# Substitutions in an antibody Fv against ABRACL

The target is the Costars family protein ABRACL.

Target sequence: MNVDHEVKLLVEEIHRLGSKNADGKLSVKFGVLFQDDKCANLFEALVGTLKAAKRRKIITYSGELLLQGVHDDVDIILLQD

Starting Fv, with each chain numbered sequentially: VH: QVQLQESGPGLVKPSETLSLTCTVSGFDMDFYDWHWVRQAPGKGLEWLGVIVDVDFAYYNTPFTSRLTISVDTSKNQFSLKLSSVTAADTAVYYCARLAGMATDHWGQGTLVTVSS VL: EIVLTQSPDFQSVTPKEKVTITCRASQSVSKFLHWYQQKPDQSPKLLIKHASELQSGIPSRFSGSGSGTDFTLTINSLEAEDAATYYCQQSLIYPLTFGQGTKLEIK

Co-folded model of the target and the binder:
Amino acid sequence: MNVDHEVKLLVEEIHRLGSKNADGKLSVKFGVLFQDDKCANLFEALVGTLKAAKRRKIITYSGELLLQGVHDDVDIILLQD
Amino acid sequence: QVQLQESGPGLVKPSETLSLTCTVSGFDMDFYDWHWVRQAPGKGLEWLGVIVDVDFAYYNTPFTSRLTISVDTSKNQFSLKLSSVTAADTAVYYCARLAGMATDHWGQGTLVTVSS
Amino acid sequence: EIVLTQSPDFQSVTPKEKVTITCRASQSVSKFLHWYQQKPDQSPKLLIKHASELQSGIPSRFSGSGSGTDFTLTINSLEAEDAATYYCQQSLIYPLTFGQGTKLEIK
Repeated sequence: MNVDHEVKLLVEEIHRLGSKNADGKLSVKFGVLFQDDKCANLFEALVGTLKAAKRRKIITYSGELLLQGVHDDVDIILLQD
Repeated sequence: QVQLQESGPGLVKPSETLSLTCTVSGFDMDFYDWHWVRQAPGKGLEWLGVIVDVDFAYYNTPFTSRLTISVDTSKNQFSLKLSSVTAADTAVYYCARLAGMATDHWGQGTLVTVSS
Repeated sequence: EIVLTQSPDFQSVTPKEKVTITCRASQSVSKFLHWYQQKPDQSPKLLIKHASELQSGIPSRFSGSGSGTDFTLTINSLEAEDAATYYCQQSLIYPLTFGQGTKLEIK
């Protein structure tokens, strides 16, 4: 798997699915990303890609754990394009 | 290529702890989720649980009191411990990888028999 | 917990026939439904992911369809090597669950 490529795809999908929050940054809920049909087919490891993007300071989200069904309402916030 | 291999004792006495280790080749354990599935002789597949982070696992409801799944990324391993076993825990145990939430790689499986 | 019910439990088939196996979920799993093949004394092998995406290395005679609660695995021209047990699995909601299996035998 190519992590750099998957992170680029993630940024593109945040642009497609997200909306601006109160701070003017693109934001999308984890559950929206996870359940989106395109994202489901596109990412081999969505949570792994999200973790990598957070370590690279491309996105942020609260907490360490993104568990489907539990953390669906966690905001994934784009920090850089 | 990702490869998974189960190891551990094939015979466990009732009331003791079943302990298995899965060794992963192919790197990036942090990127994927890792789970255990078992299959009693002649029966279907039963999901046991997943490790999604070093400190977090989710267990299937019947196993929440007896099952521990842990990971050691420095050794490329994740493990299963099932306490207080009975004959009902006799099964082939598979370690496996989740990718896109599908199980795309399975270990070869190891039969564990619970018997006096 | 999401229950997956497969049909049929067992089917005896001749080579070259089209085989259809269904999986019904007790509630919607969207496209998070996957199909596995398990031959005797072997590990399961992923055939189809996300309802309809053929896994790399799997012959094109296998296909999947469906979304929500009703899913189908199709083998368009059965080969002898396809004798196996087939399982569906949902991965939308923990705990992950498998169908009870469909055993295909030749003849």

All structures and outcomes here come from computation, and none has been measured.

## Round 1: light H50T

The starting design is our reference until a variant outranks it. Its light H50, in CDR-L2, rests against target A40 and is replaced here by threonine.

This variant is predicted to bind more weakly than the reference, so histidine stays. No reliable pose emerges, which leaves no new contacts to inspect. Threonine may simply be too short to cover the same surface.

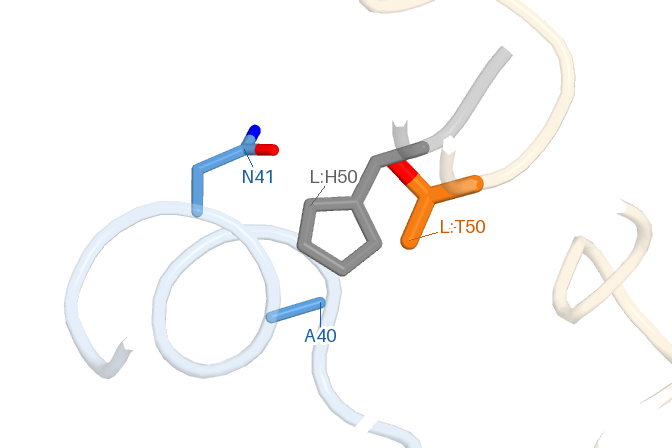
Light H50T beside target A40 and N41, with the old side chain in gray, the new one in orange and target residues in blue. Dashes in these pictures mark polar contacts in a single prediction; only those that persist from model to model count as bonds in the text.

## Round 2: light F32I

Light F32, in CDR-L1, lies against target F34, Q35 and A40. Isoleucine keeps the position hydrophobic but removes the ring.

Predicted affinity falls, and the reference is unchanged. The variant cannot be placed on the target with confidence. A plausible reading is that shape matters here, since a branched chain cannot reproduce a flat aromatic face.

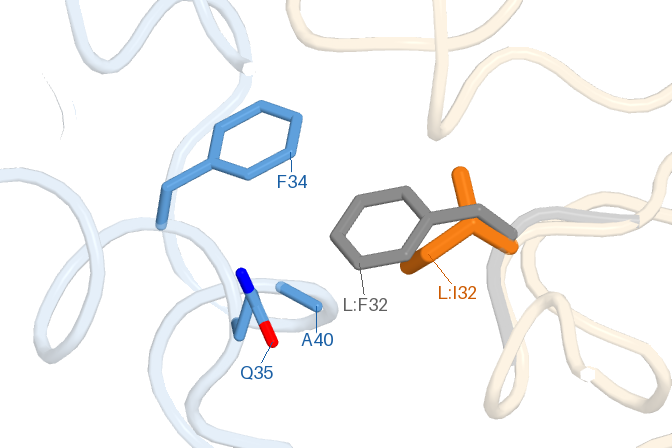
Light F32I laid onto the reference pose, with target F34, Q35 and A40.

## Round 3: light H50V

Light H50, the neighbour of target A40, now becomes valine, which is shaped like threonine but has no hydroxyl.

The substitution presumably makes the binder inferior to the reference and is set aside. Its pose is uncertain too. Polar and nonpolar versions of a small branched side chain both fall short, suggesting that neither supplies what the histidine ring does.

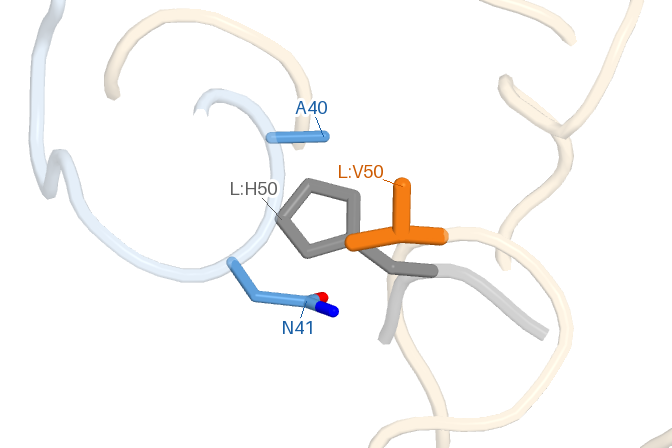
Light H50V with target A40 and N41.

## Round 4: heavy Y58N

Heavy Y58, in CDR-H2, leans on L67 in a target loop. Its replacement is the smaller, polar asparagine.

The change seems to hurt predicted binding, so tyrosine remains. There is no trustworthy pose to examine, but a short amide is probably a poor substitute for a broad ring against a leucine.

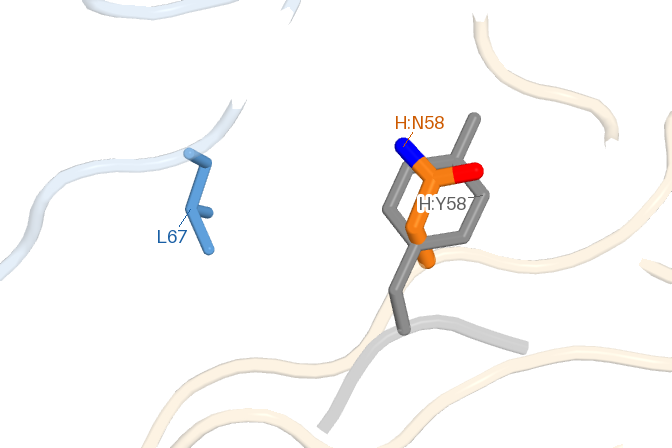
Heavy Y58N with target L67.

## Round 5: light Y94E

Light Y94, in CDR-L3, touches L67 and Q68 on the same target loop. Glutamate trades its ring for a negative charge.

The result is likely a poorer binder than the reference and is not kept. The modelling settles on no clear arrangement. A carboxylate is costly to pull out of water, and target L67 would presumably offer little in return.

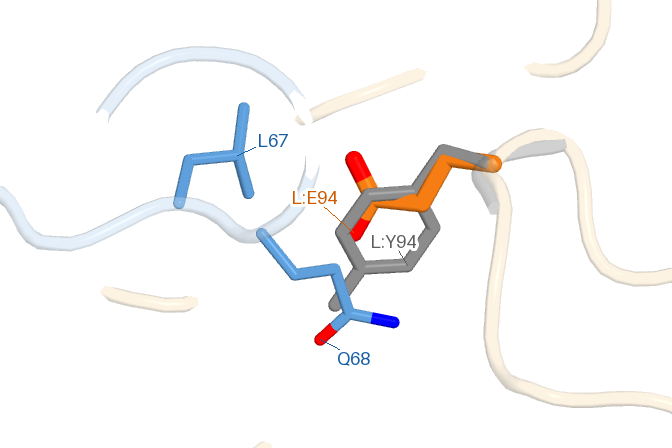
Light Y94E superimposed on the reference pose, with target L67 and Q68.

## Round 6: heavy G100K

Heavy G100, in CDR-H3, makes a backbone-to-backbone hydrogen bond with target E44. Lysine adds a long, positively charged side chain where there was none.

The variant is predicted to be a far stronger binder and becomes the reference. The backbone bond survives, while heavy K100 also lies along target F43 and E44 and hydrogen-bonds to the backbone of target N41. Elsewhere, heavy M101 loses touch with target Q68.

Think of lysine as a hydrocarbon stalk with a polar tip. The gain probably draws on both, with the stalk covering surface and the tip reaching a backbone carbonyl. Although target E44 is acidic, no salt bridge to the lysine appears.

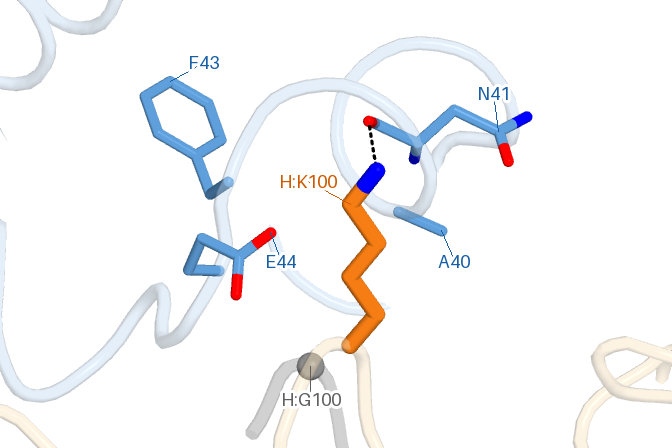
Heavy G100K with target A40, N41, F43 and E44.

## Round 7: light L92Y

Light L92, in CDR-L3, contacts target F34 and Q35, and its backbone hydrogen-bonds to target Q68. Tyrosine takes its place.

Computed affinity is reduced, so leucine stays. The tyrosine keeps the packing and hydrogen-bonds to target Q35, but the bond to Q68 disappears. Heavy R97 gains a salt bridge with target E44, and heavy M101 meets target Q68 again. These contacts do not readily explain the decline: added interactions need not mean a better design.

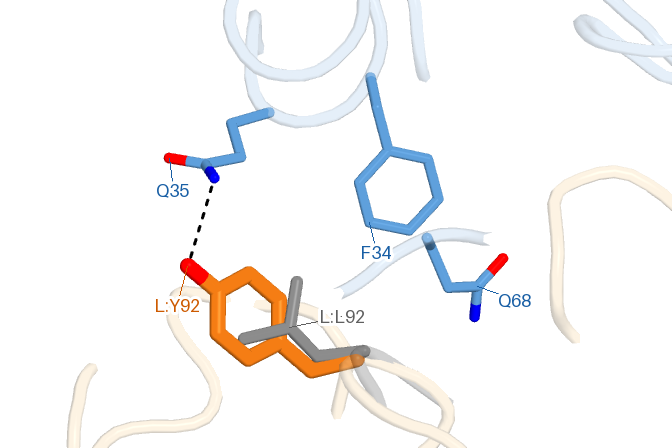
Light L92Y with target F34, Q35 and Q68.

## Round 8: heavy K100L

Heavy K100 lies along target F43 and E44 and bonds to the backbones of N41 and E44. Leucine offers hydrocarbon bulk without a charged tip.

By prediction, this leaves the binder far inferior to the reference, and lysine is retained. No dependable pose is found. Bulk alone appears insufficient, perhaps because a branched, nonpolar side chain crowds target backbone groups without being able to bond to them.

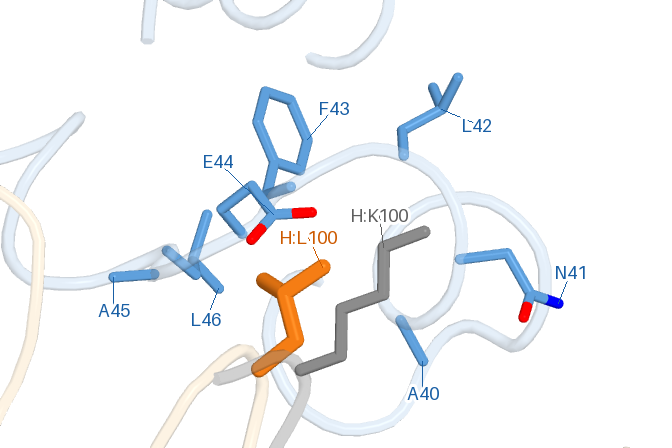
Heavy K100L laid onto the reference pose, with target residues A40 through L46.

## Round 9: light F32Y

Light F32 sits against target F34, Q35 and A40. Tyrosine preserves its ring and adds a hydroxyl.

The addition appears to harm modelled binding and is dropped. Light Y32 touches target F34 and hydrogen-bonds to its backbone, but no longer packs against Q35 or A40. Light L92 also loses target Q35. The new bond may cost more in packing than it returns.

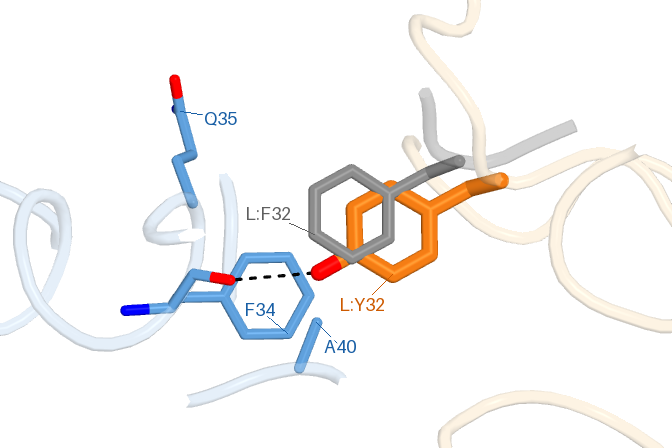
Light F32Y with target F34, Q35 and A40.

## Round 10: light Y94L

Light Y94, which contacts target L67 and Q68, is changed to leucine, a nonpolar residue with no ring.

This is likely a much poorer binder, so the reference stands. Its placement on the target is unresolved. Since glutamate and leucine both lose ground, the position probably depends on tyrosine's reach, flat shape or hydroxyl, beyond simple hydrophobicity.

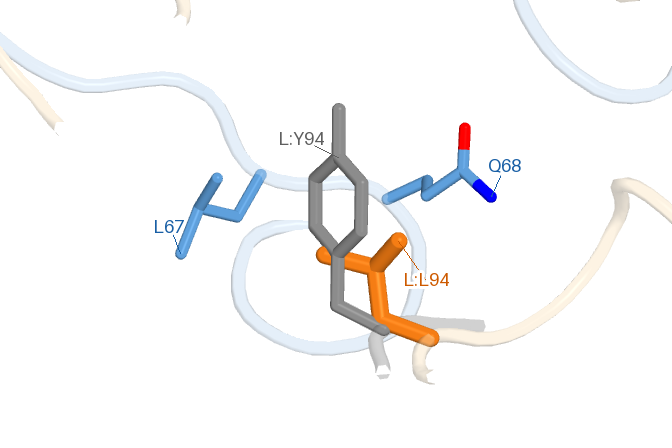
Light Y94L with target L67 and Q68.

## Round 11: light L92F

Light L92, with its packing against target F34 and Q35 and its backbone bond to Q68, now becomes phenylalanine.

The variant is predicted to bind about as well as the reference, which keeps its leucine. The ring touches the same F34 and Q35, while the bond to Q68 is lost. Losing that bond is therefore unlikely to explain round 7 by itself, and tyrosine's hydroxyl becomes the better suspect.

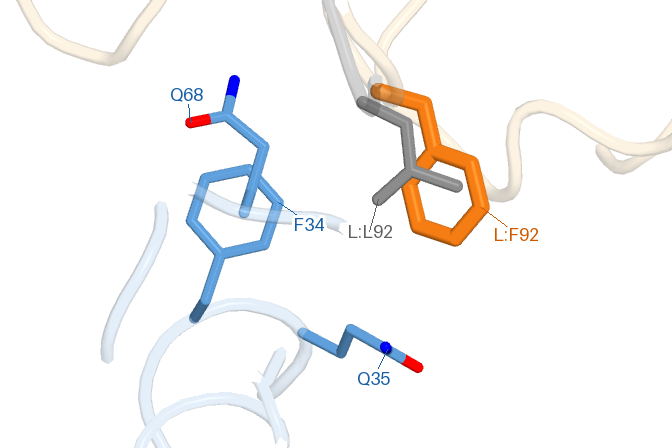
Light L92F with target F34, Q35 and Q68.

## Round 12: heavy K100N

Heavy K100 spans target F43 and E44 and reaches the backbone of N41. Asparagine can also donate hydrogen bonds, but it is shorter and neutral.

Expected affinity drops, and lysine stays. Heavy N100 keeps the backbone bond to target E44 and bonds to the backbones of A40 and F43, but lacks lysine's packing. Heavy D53 and R97 gain salt bridges with target K51 and E44, respectively, and heavy F31 exchanges target A45 for A52. These gains apparently cannot replace lysine's length and charged tip.

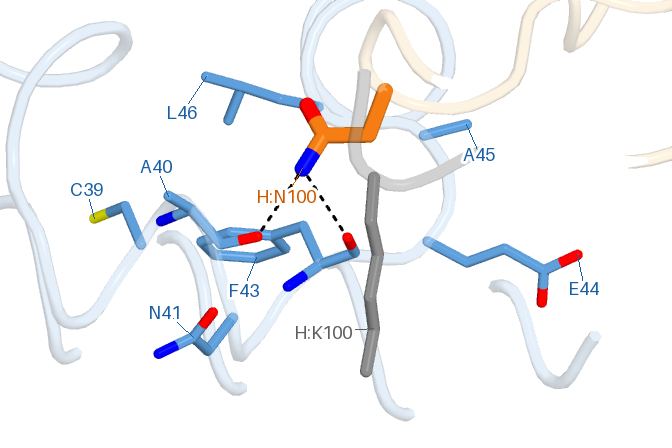
Heavy K100N among target residues including A40, N41, F43 and E44.

## Round 13: light H50F

Light H50, against target A40, is replaced by phenylalanine, whose ring is slightly larger and has no nitrogens.

In predicted binding, the variant is inferior to the reference and is not carried forward. Phenylalanine still touches A40, so that contact does not account for the result. Taken with threonine and valine, it suggests that the site prefers a ring that is both compact and polar.

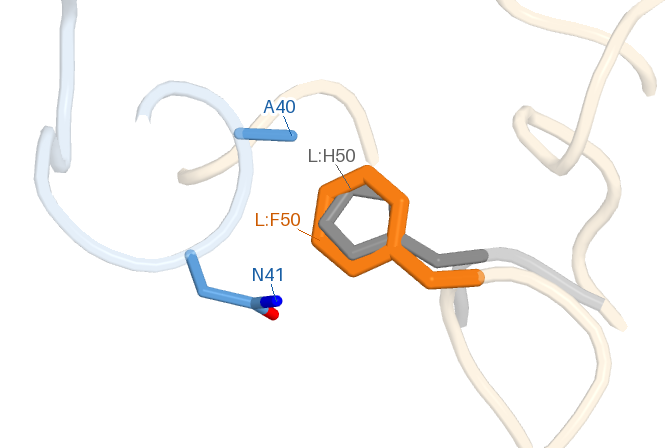
Light H50F with target A40 and N41.

## Round 14: heavy M101N

Heavy M101, in CDR-H3, touches target F34 in the current reference. Asparagine shortens the side chain and makes it polar.

The change seems to help predicted binding, and this variant becomes the reference. Heavy N101 still meets F34, and light Y94 gains a hydrogen bond to target Q68. The shorter residue may let Q68 settle against the light chain, so the benefit could lie beside the substitution itself.

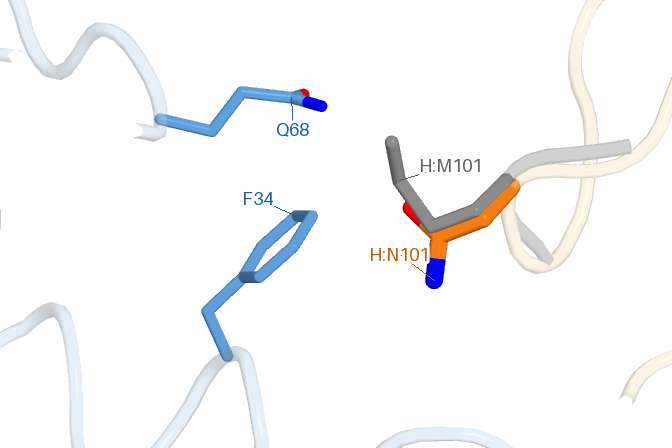
Heavy M101N with target F34 and Q68.

## Round 15: heavy T103L

Heavy T103, also in CDR-H3, has no persistent contact with the target. It is changed to leucine.

The variant is likely a better binder and takes over as the reference. Leucine makes no lasting target contact either, but other positions shift. Heavy D30 gains a backbone hydrogen bond to target K51, heavy F56 exchanges target L67 for E64, and heavy Y58 picks up target V70. Target N41 loses packing from heavy K100 and a hydrogen bond from light H50. An indirect effect on loop shape is possible, though the contacts do not establish the cause.

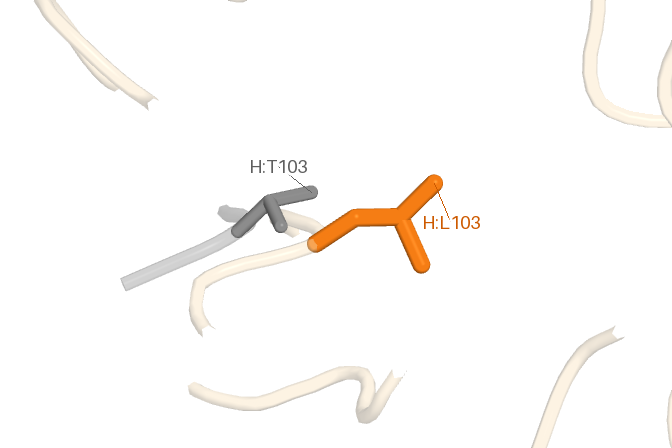
Heavy T103L, with no target residue near enough to be drawn.

## The best design

The top-ranked variant carries heavy G100K, M101N and T103L with an unchanged light chain. It is predicted to bind far better than the start, and its interface is modelled with confidence.

Its sequence: VH: QVQLQESGPGLVKPSETLSLTCTVSGFDMDFYDWHWVRQAPGKGLEWLGVIVDVDFAYYNTPFTSRLTISVDTSKNQFSLKLSSVTAADTAVYYCARLAKNALDHWGQGTLVTVSS VL: EIVLTQSPDFQSVTPKEKVTITCRASQSVSKFLHWYQQKPDQSPKLLIKHASELQSGIPSRFSGSGSGTDFTLTINSLEAEDAATYYCQQSLIYPLTFGQGTKLEIK

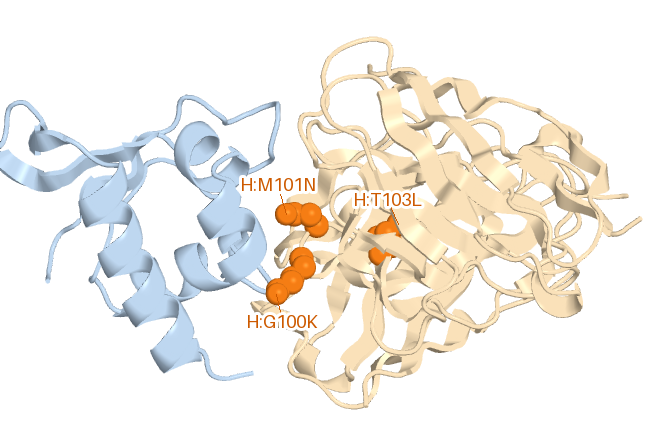
The whole final complex, with the target in pale blue, the binder in pale orange and side chains that differ from the start as orange spheres.

## What ABRACL wants from a binder

The predictions most clearly favor lysine at heavy 100, where a long side chain can cover target F43 and E44 and bond to the backbone of N41. Glycine, asparagine and leucine all do less well. Nearby, they favor asparagine over methionine at heavy 101 and leucine over threonine at heavy 103, possibly for indirect reasons.

Around target L67 and Q68, they favor keeping tyrosine at heavy 58 and light 94. Against target F34, Q35 and A40, the preferred set is phenylalanine at light 32, histidine at light 50, and leucine or phenylalanine at light 92. Heavy D30, F31, Y32 and F56 also support the modelled interface, but alternatives there are untested.

The predictions argue against exchanging the tested rings for smaller or charged side chains, and against adding a hydroxyl at light 32 or 92. On this target, an extra hydrogen bond is a poor reason to disturb packing that already fits.